Scientist: The target is a peptidylprolyl isomerase from an Actinomycetes bacterium, possibly just one domain of it, and the starting design is a 63-residue minibinder.

Target: MVGQKVGARILVSADVTEQQGTWILFVFDITDAQDIPTSASGTPVTPPAGLPVVTVVDGVPTITPPTGTPPTTLVSQVLIKGNGPVITSGQTVLMQYTGMIWASGKVFDSSWGGAPVEFPVGVGQVIPGFDEGLVGQTIGSRVLLVIPPEKGYGTDGNAQAGIAGTDTLIFVVDLLLAS

Starting design: QRTRDVPVFARDDSGRLKLIRLRAYEFSDHEGIFERLLDELKKRPFRSLDDLFDFIREFVRSQ

Predicted structure:
């Protein structure tokens, strides 16, 4: 039924000012419609011990705050192995993610609860740990990233997000589509 | 007039989430309503195509 709506057009117009009779006129055409998974889908993978534990709460991957010292190198650990195409540098990837600071256990960012987000991967437009950790993964995967400071925001950190220059970051990322 | 391509998430009649590509045309605008509408369309999935269209109409009407 959605395919029957490709090519549909809506027109909206309104007088938005009483004093001047100012009218707006917008037109919208549906030019394409494609399926999007809501989350990762594939074969579960048991990660090695010592990594942050991820559980699903109400459909949302949730990071249990870790204890102990973080890894000093980038970790890119598959938690669900998707059956989709391999991500290559330069692709735009539609994803859902949650980010946590290792030391505090504070979630500093999450896309869950909203629309999936698109990021170009492998081209230096996101932190290096994202680029390095996601290129080569398959669509459909859930990936746990543990990102040391030098592959995150570096020694400057990110004060707006409460990230210190020594902070290791944890991400759990569901890779939904690639362009 | 201006033309924009806007990705929007909406569910179909069967409840499956879709990426809808909208071609948006601005023929006449006032105080940035067009850009604000496009920004709002990106923020969350719509429960149906009718929900999407109703949102667009209501957003414009409420300005």
């Amino acid at each position: 039924m959605v395919g029957q709506k490709v090519g549909a057009r809506i027109l909206v117009s309104a007088d938005v000012t009483e004093q001047q009779g100012t009218w707006i006129l917008f037109v919208f055409d549906i030019t394409d419609a494609q399926d999007i998974p809501t989350s990762a889908s594939g074969t579960p993978v048991t990660p090695p011990a010592g990594l942050p534990v991820v559980t699903v709460v109400d459909g949302v991957p949730t990071i249990t705050p870790p204890t102990g010292t973080p890894p000093t190198t980038l970790v890119s650990q598959v938690l669900i192995k998707g059956n989709g195409p391999v991500i290559t540098s330069g692709q735009t990837v539609l994803m859902q993610y949650t980010g946590m600071i290792w030391a505090s256990g504070k979630v500093f960012d999450s896309s869950w609860g909203g629309a999936p987000v698109e990021f170009p991967v492998g081209v230096g437009q996101v932190i290096p740990g994202f680029d390095e950790g996601l290129v080569g993964q398959t669509i459909g995967s859930r990936v746990l990233l543990v990102i040391p400071p030098e592959k995150g925001y570096g020694t400057d950190g990110n004060a707006q997000a409460g990230i210190a220059g020594t902070d290791t970051l944890i991400f759990v990322v569901d890779l939904l589509l690639a362009s | 007039q201006r033309t924009r391509d806007v990705p929007v998430f909406a569910r179909d009649d069967s409840g499956r989430l879709k990426l809808i590509r909208l071609r948006a045309y601005e023929f006449s605008d006032h105080e940035g309503i067009f850009e604000r509408l496009l920004d709002e369309l990106k923020k969350r999935p719509f429960r149906s195509l009718d929900d999407l269209f109703d949102f667009i109409r209501e957003f414009v009407r409420s300005q």

How does the binder sit?

Colleague: Its second strand pairs with the target's backbone along the stretch from Leu25 to Ile36. Its helices cover a hydrophobic patch that includes target Ile10, Val12, Ile24, Phe26, Phe28 and Ile30, while its first strand reaches target Ile36 and Leu94. All structures and binding changes here come from computation, with nothing measured in the lab.

Scientist: What does Phe9→Gln do in the binder's first strand?

Colleague: It is predicted to improve binding greatly, and this design becomes the reference. Phe9 lay against target Ile36 and Leu94. Glutamine gives up Leu94 but keeps Ile36 and hydrogen-bonds to the backbone of target Pro116, while binder Leu19 gains contact with target Leu177. The site seems to suit a side chain with a polar tip.

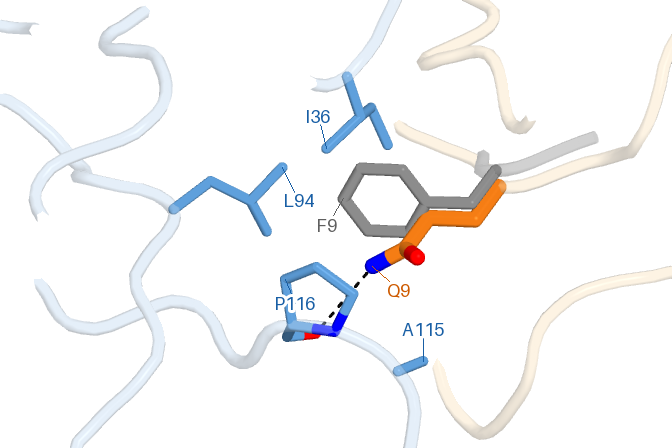
Phe9→Gln near target Ile36, Leu94 and Pro116, with the old side chain gray, the new one orange and target residues blue. These views use one predicted model apiece and draw its polar contacts as dashes; the text follows the consensus of the predictions, so the two can differ.

Scientist: And Gln9→Ser?

Colleague: That is predicted to impair binding, so glutamine stays. Serine only grazes target Ile36 and makes no bond to Pro116. It is polar, but probably too short to do either job.

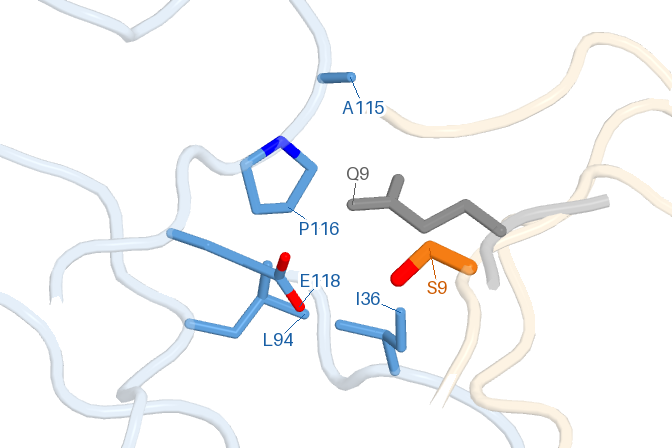
Gln9→Ser near target Ile36, Leu94 and Pro116.

Scientist: What about Ser28→Gln with Pro45→Ile, both in binder loops?

Colleague: Together they are predicted to impair binding. Gln28 lies along target Trp23, Ile24 and Leu25 and keeps the backbone bond to Leu25, but lacks serine's hydrogen bond to the Trp23 backbone. Ile45 touches target Ala115, as proline did. Either mutation could be responsible, and neither is kept.

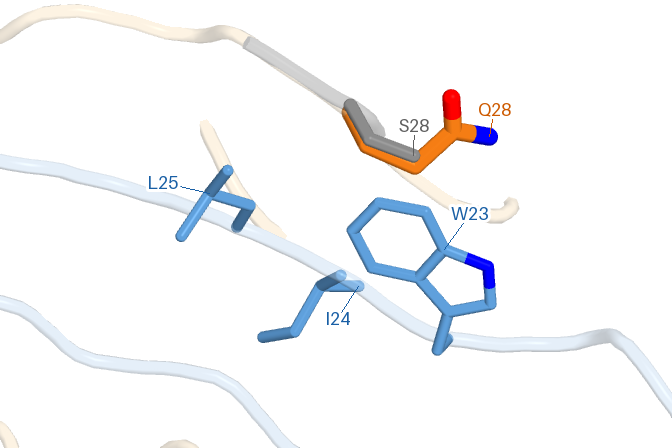
Ser28→Gln beside target Trp23, Ile24 and Leu25.

Scientist: How does Arg23→Asn fare in the second strand?

Colleague: Predicted binding is about the same, and the reference stands. Both residues pair with target Asp29 through the backbone, which may be why the side chain matters little. Asparagine adds a contact with target Thr31, to no evident benefit.

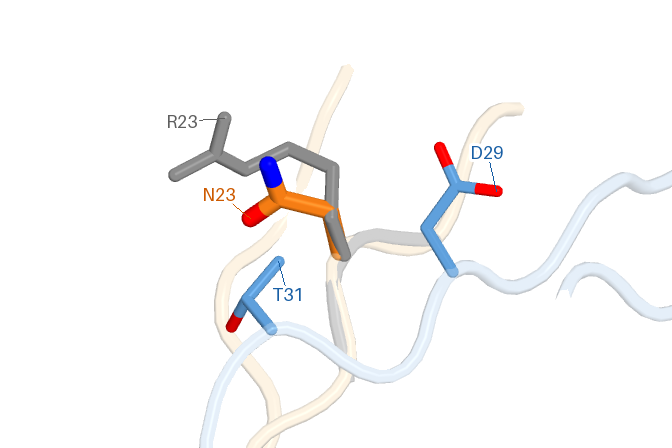
Arg23→Asn beside target Asp29 and Thr31.

Scientist: What happens with the binder's own Asp29→Leu?

Colleague: The prediction is impaired binding, so aspartate remains. It touched target Phe26, whereas leucine makes no lasting contact. Neighbouring binder Ser28 also loses its hydrogen bonds to target Trp23 and Leu25, suggesting that the aspartate helps hold this loop in position.

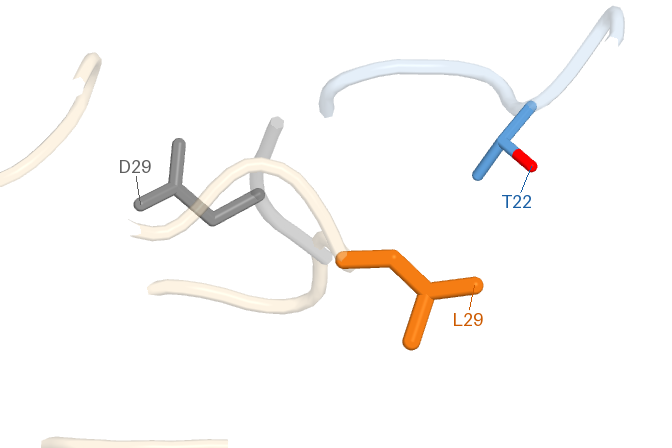
Asp29→Leu near target Thr22, with the old binder laid onto the new pose.

Scientist: And Phe27→Ile, in the same loop?

Colleague: It leaves predicted binding essentially unchanged and is not carried forward. Isoleucine keeps the backbone bond and side-chain contact with target Leu25 but no longer reaches target Val27. That reach appears dispensable.

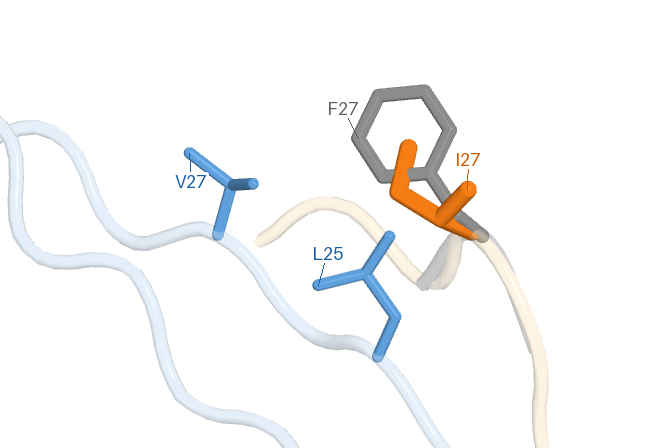
Phe27→Ile beside target Leu25 and Val27.

Scientist: What comes of Leu22→Ser in the second strand with Arg57→Lys in the second helix?

Colleague: The pair is predicted to impair binding and is dropped. Ser22 still touches target Ile30, but offers it much less nonpolar surface. Position 57 moves from target Ile10 to Val2 and Gly3, and binder Asp12 comes close to the like-charged target Asp35. Poorer cover of Ile30 is a plausible cause, though the mutations can't be separated.

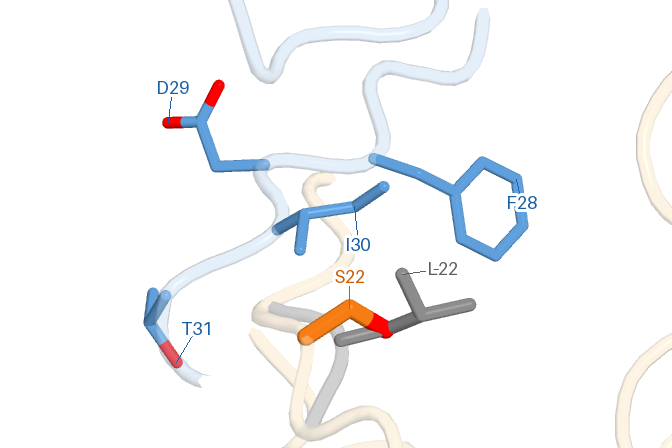
Leu22→Ser near target Phe28, Asp29, Ile30 and Thr31.

Scientist: How about Leu19→Asp with Phe53→Leu?

Colleague: This design is predicted to impair binding severely, so the reference holds. In the second strand, Asp19 keeps the backbone bond to target Gln34, but puts a charge against hydrophobic Ile36 and Leu177, where shedding water is likely to be costly. In the second helix, Leu53 retains target Ile10 and loses Ile30. Both may contribute.

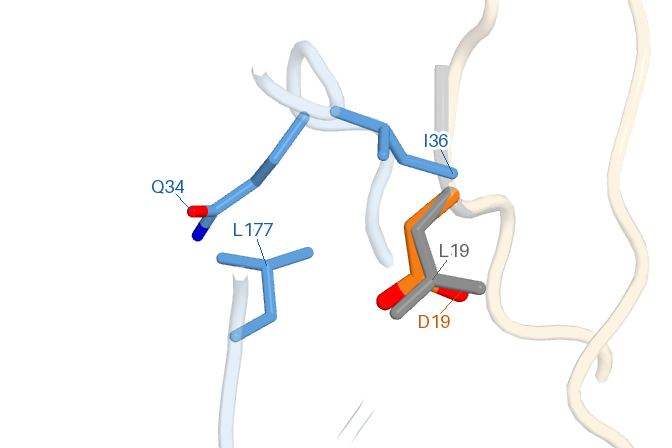
Leu19→Asp beside target Gln34, Ile36 and Leu177.

Scientist: What do Pro7→Gly and Glu26→Asp do together?

Colleague: They are predicted to improve binding, and the new reference carries both along with Gln9. In the first strand, Pro7 only brushed target Glu118, and glycine has no persistent contact. At the end of the second, Asp26 touches target Phe26 as glutamate did. Elsewhere, binder Arg21 gains a hydrogen bond to the backbone of target Ala178 and binder Phe53 meets target Phe28, while a few contacts go, including binder Ser28's bond to target Trp23. The binder may settle differently, but the local contacts don't explain the gain or single out either mutation.

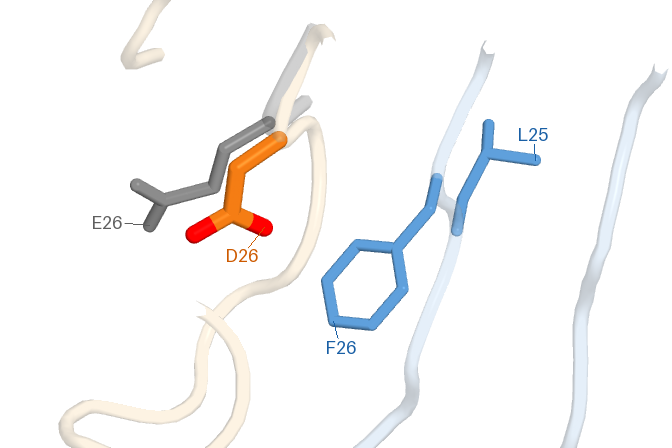
Glu26→Asp beside target Leu25 and Phe26.

Scientist: And Asp12→Gly, in the first strand?

Colleague: No real change in binding is predicted, and Asp12 stays. Glycine loses the contact with target Val2, while binder Ile20 and Phe53 regain target Ile30 and some other contacts lapse. Touching Val2 from here seems to count for little.

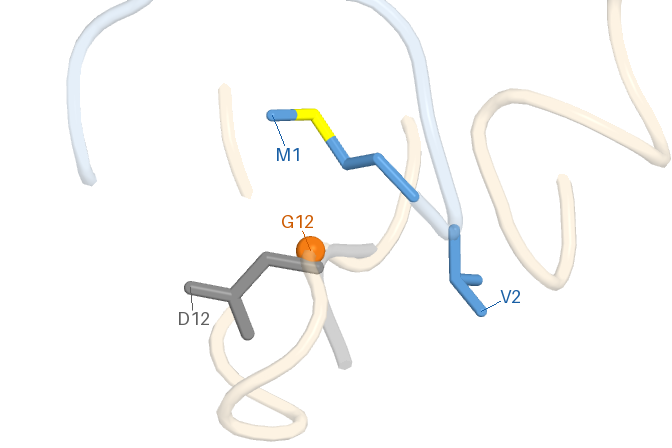
Asp12→Gly near target Met1 and Val2.

Scientist: What about Ile56→Val in the second helix?

Colleague: Binding is expected to stay much as it is, so the reference does too. Valine is one carbon smaller, but still branched and hydrophobic, and it reaches the same target residues, Val12 and Phe28.

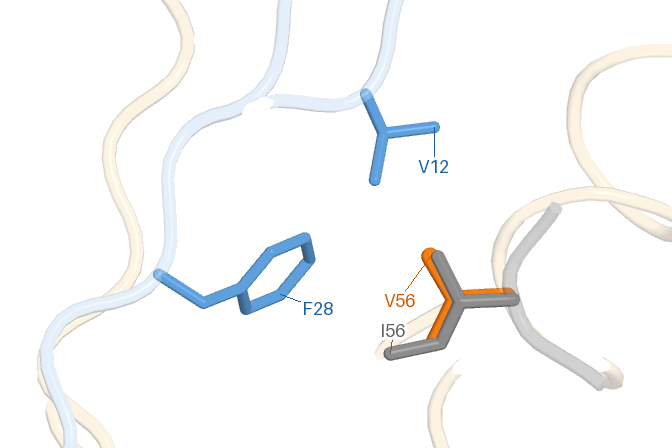
Ile56→Val against target Val12 and Phe28.

Scientist: How does Arg21→Lys do in the second strand?

Colleague: It makes little difference to predicted binding, and arginine is retained. Lysine preserves the backbone bonds to target Thr31 and Asp32 and the hydrogen bond to Gln34. It loses the salt bridge with Asp32, the bond to Ala178 and the contact with Ser179, so those appear to be optional.

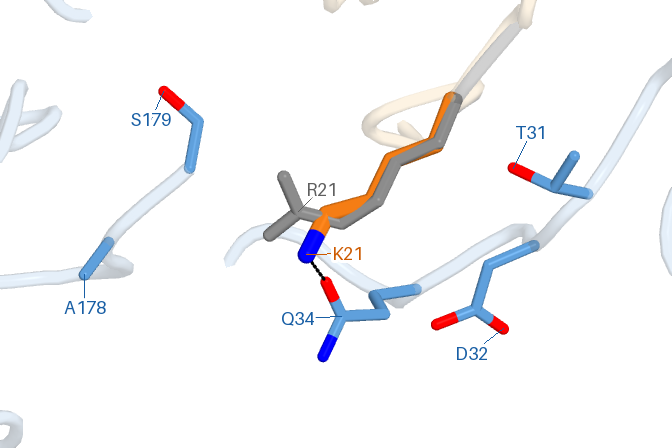
Arg21→Lys among target Thr31, Asp32, Gln34, Ala178 and Ser179.

Scientist: What does Gln9→Ile give?

Colleague: It is predicted to impair binding, leaving glutamine in place. Isoleucine touches target Ile36, but its side chain cannot hydrogen-bond to Pro116. Binder Arg21 also loses polar links to target Asp32, Gln34 and Ala178. Phenylalanine, serine and isoleucine all lack the Pro116 bond and all trail glutamine, which suggests that bond matters.

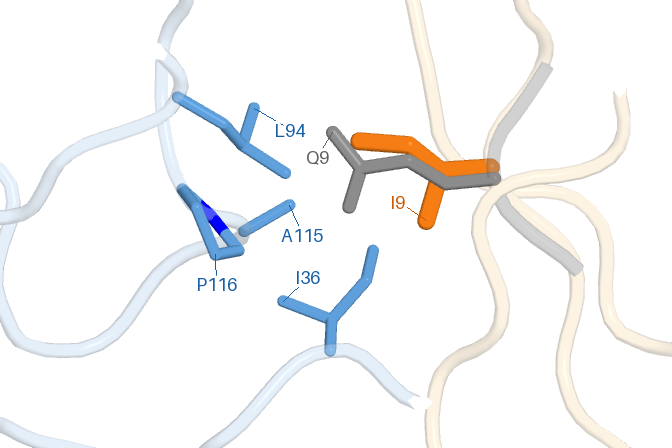
Gln9→Ile near target Ile36, Leu94 and Pro116.

Scientist: And Phe27→Arg?

Colleague: Predicted binding holds roughly level, and the mutation is not adopted. Like isoleucine, arginine keeps the backbone bond and contact with target Leu25 and loses Val27. Its long nonpolar stem may serve against Leu25 while the charge stays in water.

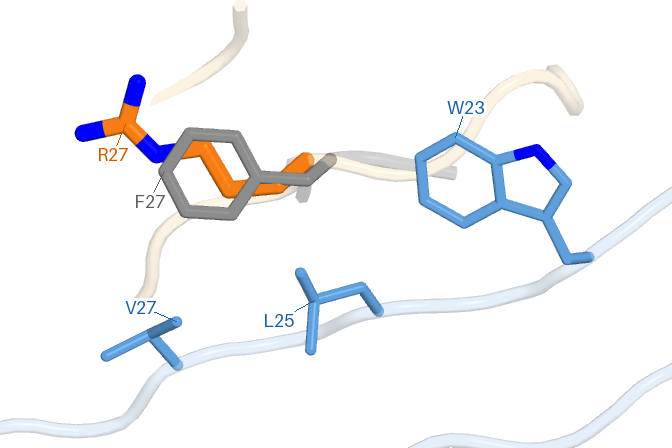
Phe27→Arg near target Trp23, Leu25 and Val27.

Scientist: What happens with Leu17→Val in the second strand?

Colleague: The mutation is predicted to impair binding, so Leu17 stays. Valine maintains the backbone bond to target Ile36, but its side chain no longer reaches Ile36 or Pro116. Binder Arg21 again loses polar links, and binder Asp12 nears target Asp35. Leucine's extra length probably helps seat this end of the strand.

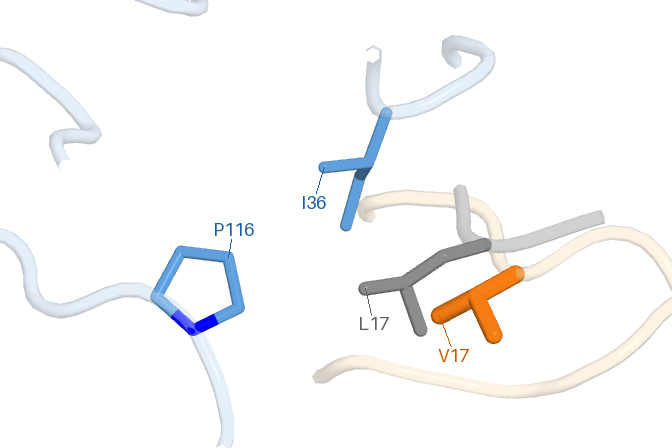
Leu17→Val beside target Ile36 and Pro116.

Scientist: How about Leu22→Phe with Ser28→Ala?

Colleague: Impaired binding is predicted for the combination, and neither is kept. Phe22 touches target Phe28 as well as Ile30, but binder Phe53 loses that same Phe28, and binder Arg57 loses target Val12. The ring may be crowding the second helix. Meanwhile Ala28 still touches target Ile24 but lacks serine's hydrogen bond to the Leu25 backbone, so the cause is uncertain.

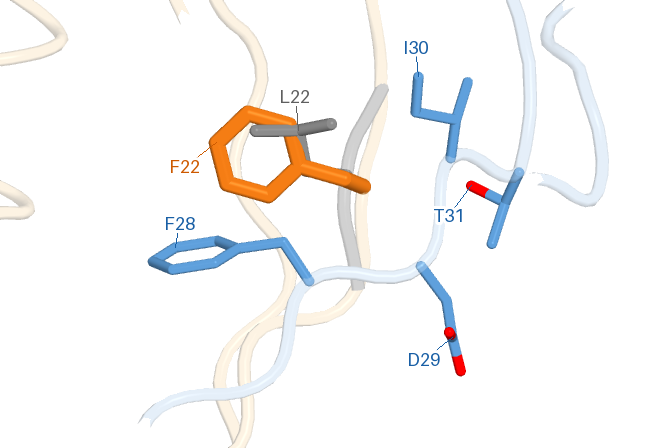
Leu22→Phe near target Phe28, Asp29, Ile30 and Thr31.

Scientist: What do Gln9→Trp and Asp26→Trp do?

Colleague: They are predicted to impair binding sharply, and the reference is unchanged. Trp9 spreads across target Ile36, Leu94, Ala115 and Pro116 without making the Pro116 hydrogen bond. Nearby, binder Leu17 loses side-chain contact with target Ile36, and binder Leu19 with target Leu177, as though displaced. Trp26 simply touches target Phe26, as before. The result fits the pattern at position 9, but Trp26 may share the blame.

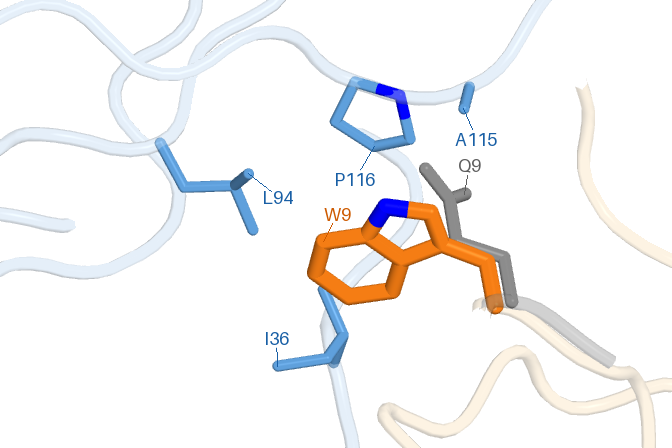
Gln9→Trp against target Ile36, Leu94, Ala115 and Pro116.

Scientist: And Phe27→Leu?

Colleague: It is predicted to be about neutral for binding, so phenylalanine stays. Leucine keeps the backbone bond to target Leu25 and touches both Leu25 and Val27. Every variant here preserves that bond, which may explain the position's tolerance.

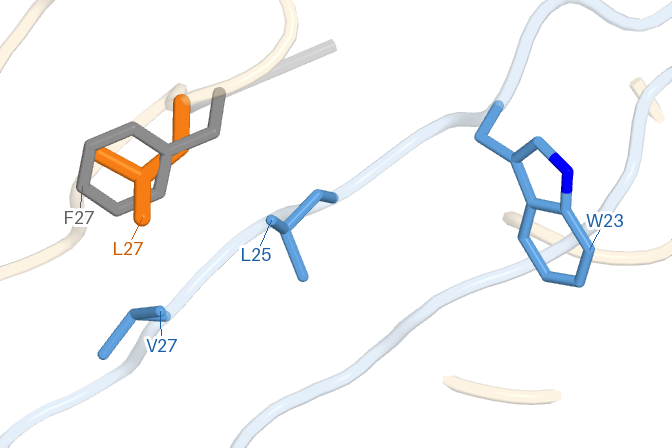
Phe27→Leu near target Trp23, Leu25 and Val27.

Scientist: Which design comes out best overall?

Colleague: The one with Pro7→Gly, Phe9→Gln and Glu26→Asp. It is predicted to bind far better than the starting design, and its interface is modelled with confidence.

Final design: QRTRDVGVQARDDSGRLKLIRLRAYDFSDHEGIFERLLDELKKRPFRSLDDLFDFIREFVRSQ

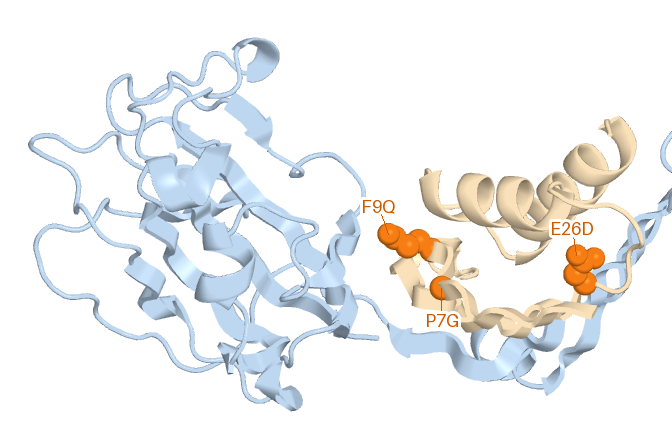
The whole final complex, with the target pale blue, the binder pale orange and side chains that differ from the start as orange spheres.

Scientist: So what does this target want from a binder?

Colleague: The predictions favor a strand that pairs with the target's backbone from Leu25 to Ile36, backed by helices with hydrophobic side chains. Binder Ile33, Phe34, Leu37, Leu49, Phe53, Ile56 and Val60 cover the target's nonpolar patch, though most of these were never varied.

The clearest preference is around target Ile36. Binder position 9 does best with glutamine, long enough to touch Ile36 and able to bond to the backbone of target Pro116. Position 17 prefers leucine to valine. Leucine also looks suitable at 19 and 22, though that evidence comes only from paired mutations. Gly7 and Asp26 are favored as a pair, and the loop after the second strand does best with Asp29 and probably Ser28.

Binder positions 12, 21, 23, 27 and 56 tolerate the replacements tried, with backbone pairing preserved at 21, 23 and 27. The predictions argue against a short or purely hydrophobic side chain at 9 and against leucine at 29. Less certainly, they disfavor a charge at 19 and either a small polar residue or a bulky ring at 22. Touching more of the target does not by itself improve predicted binding.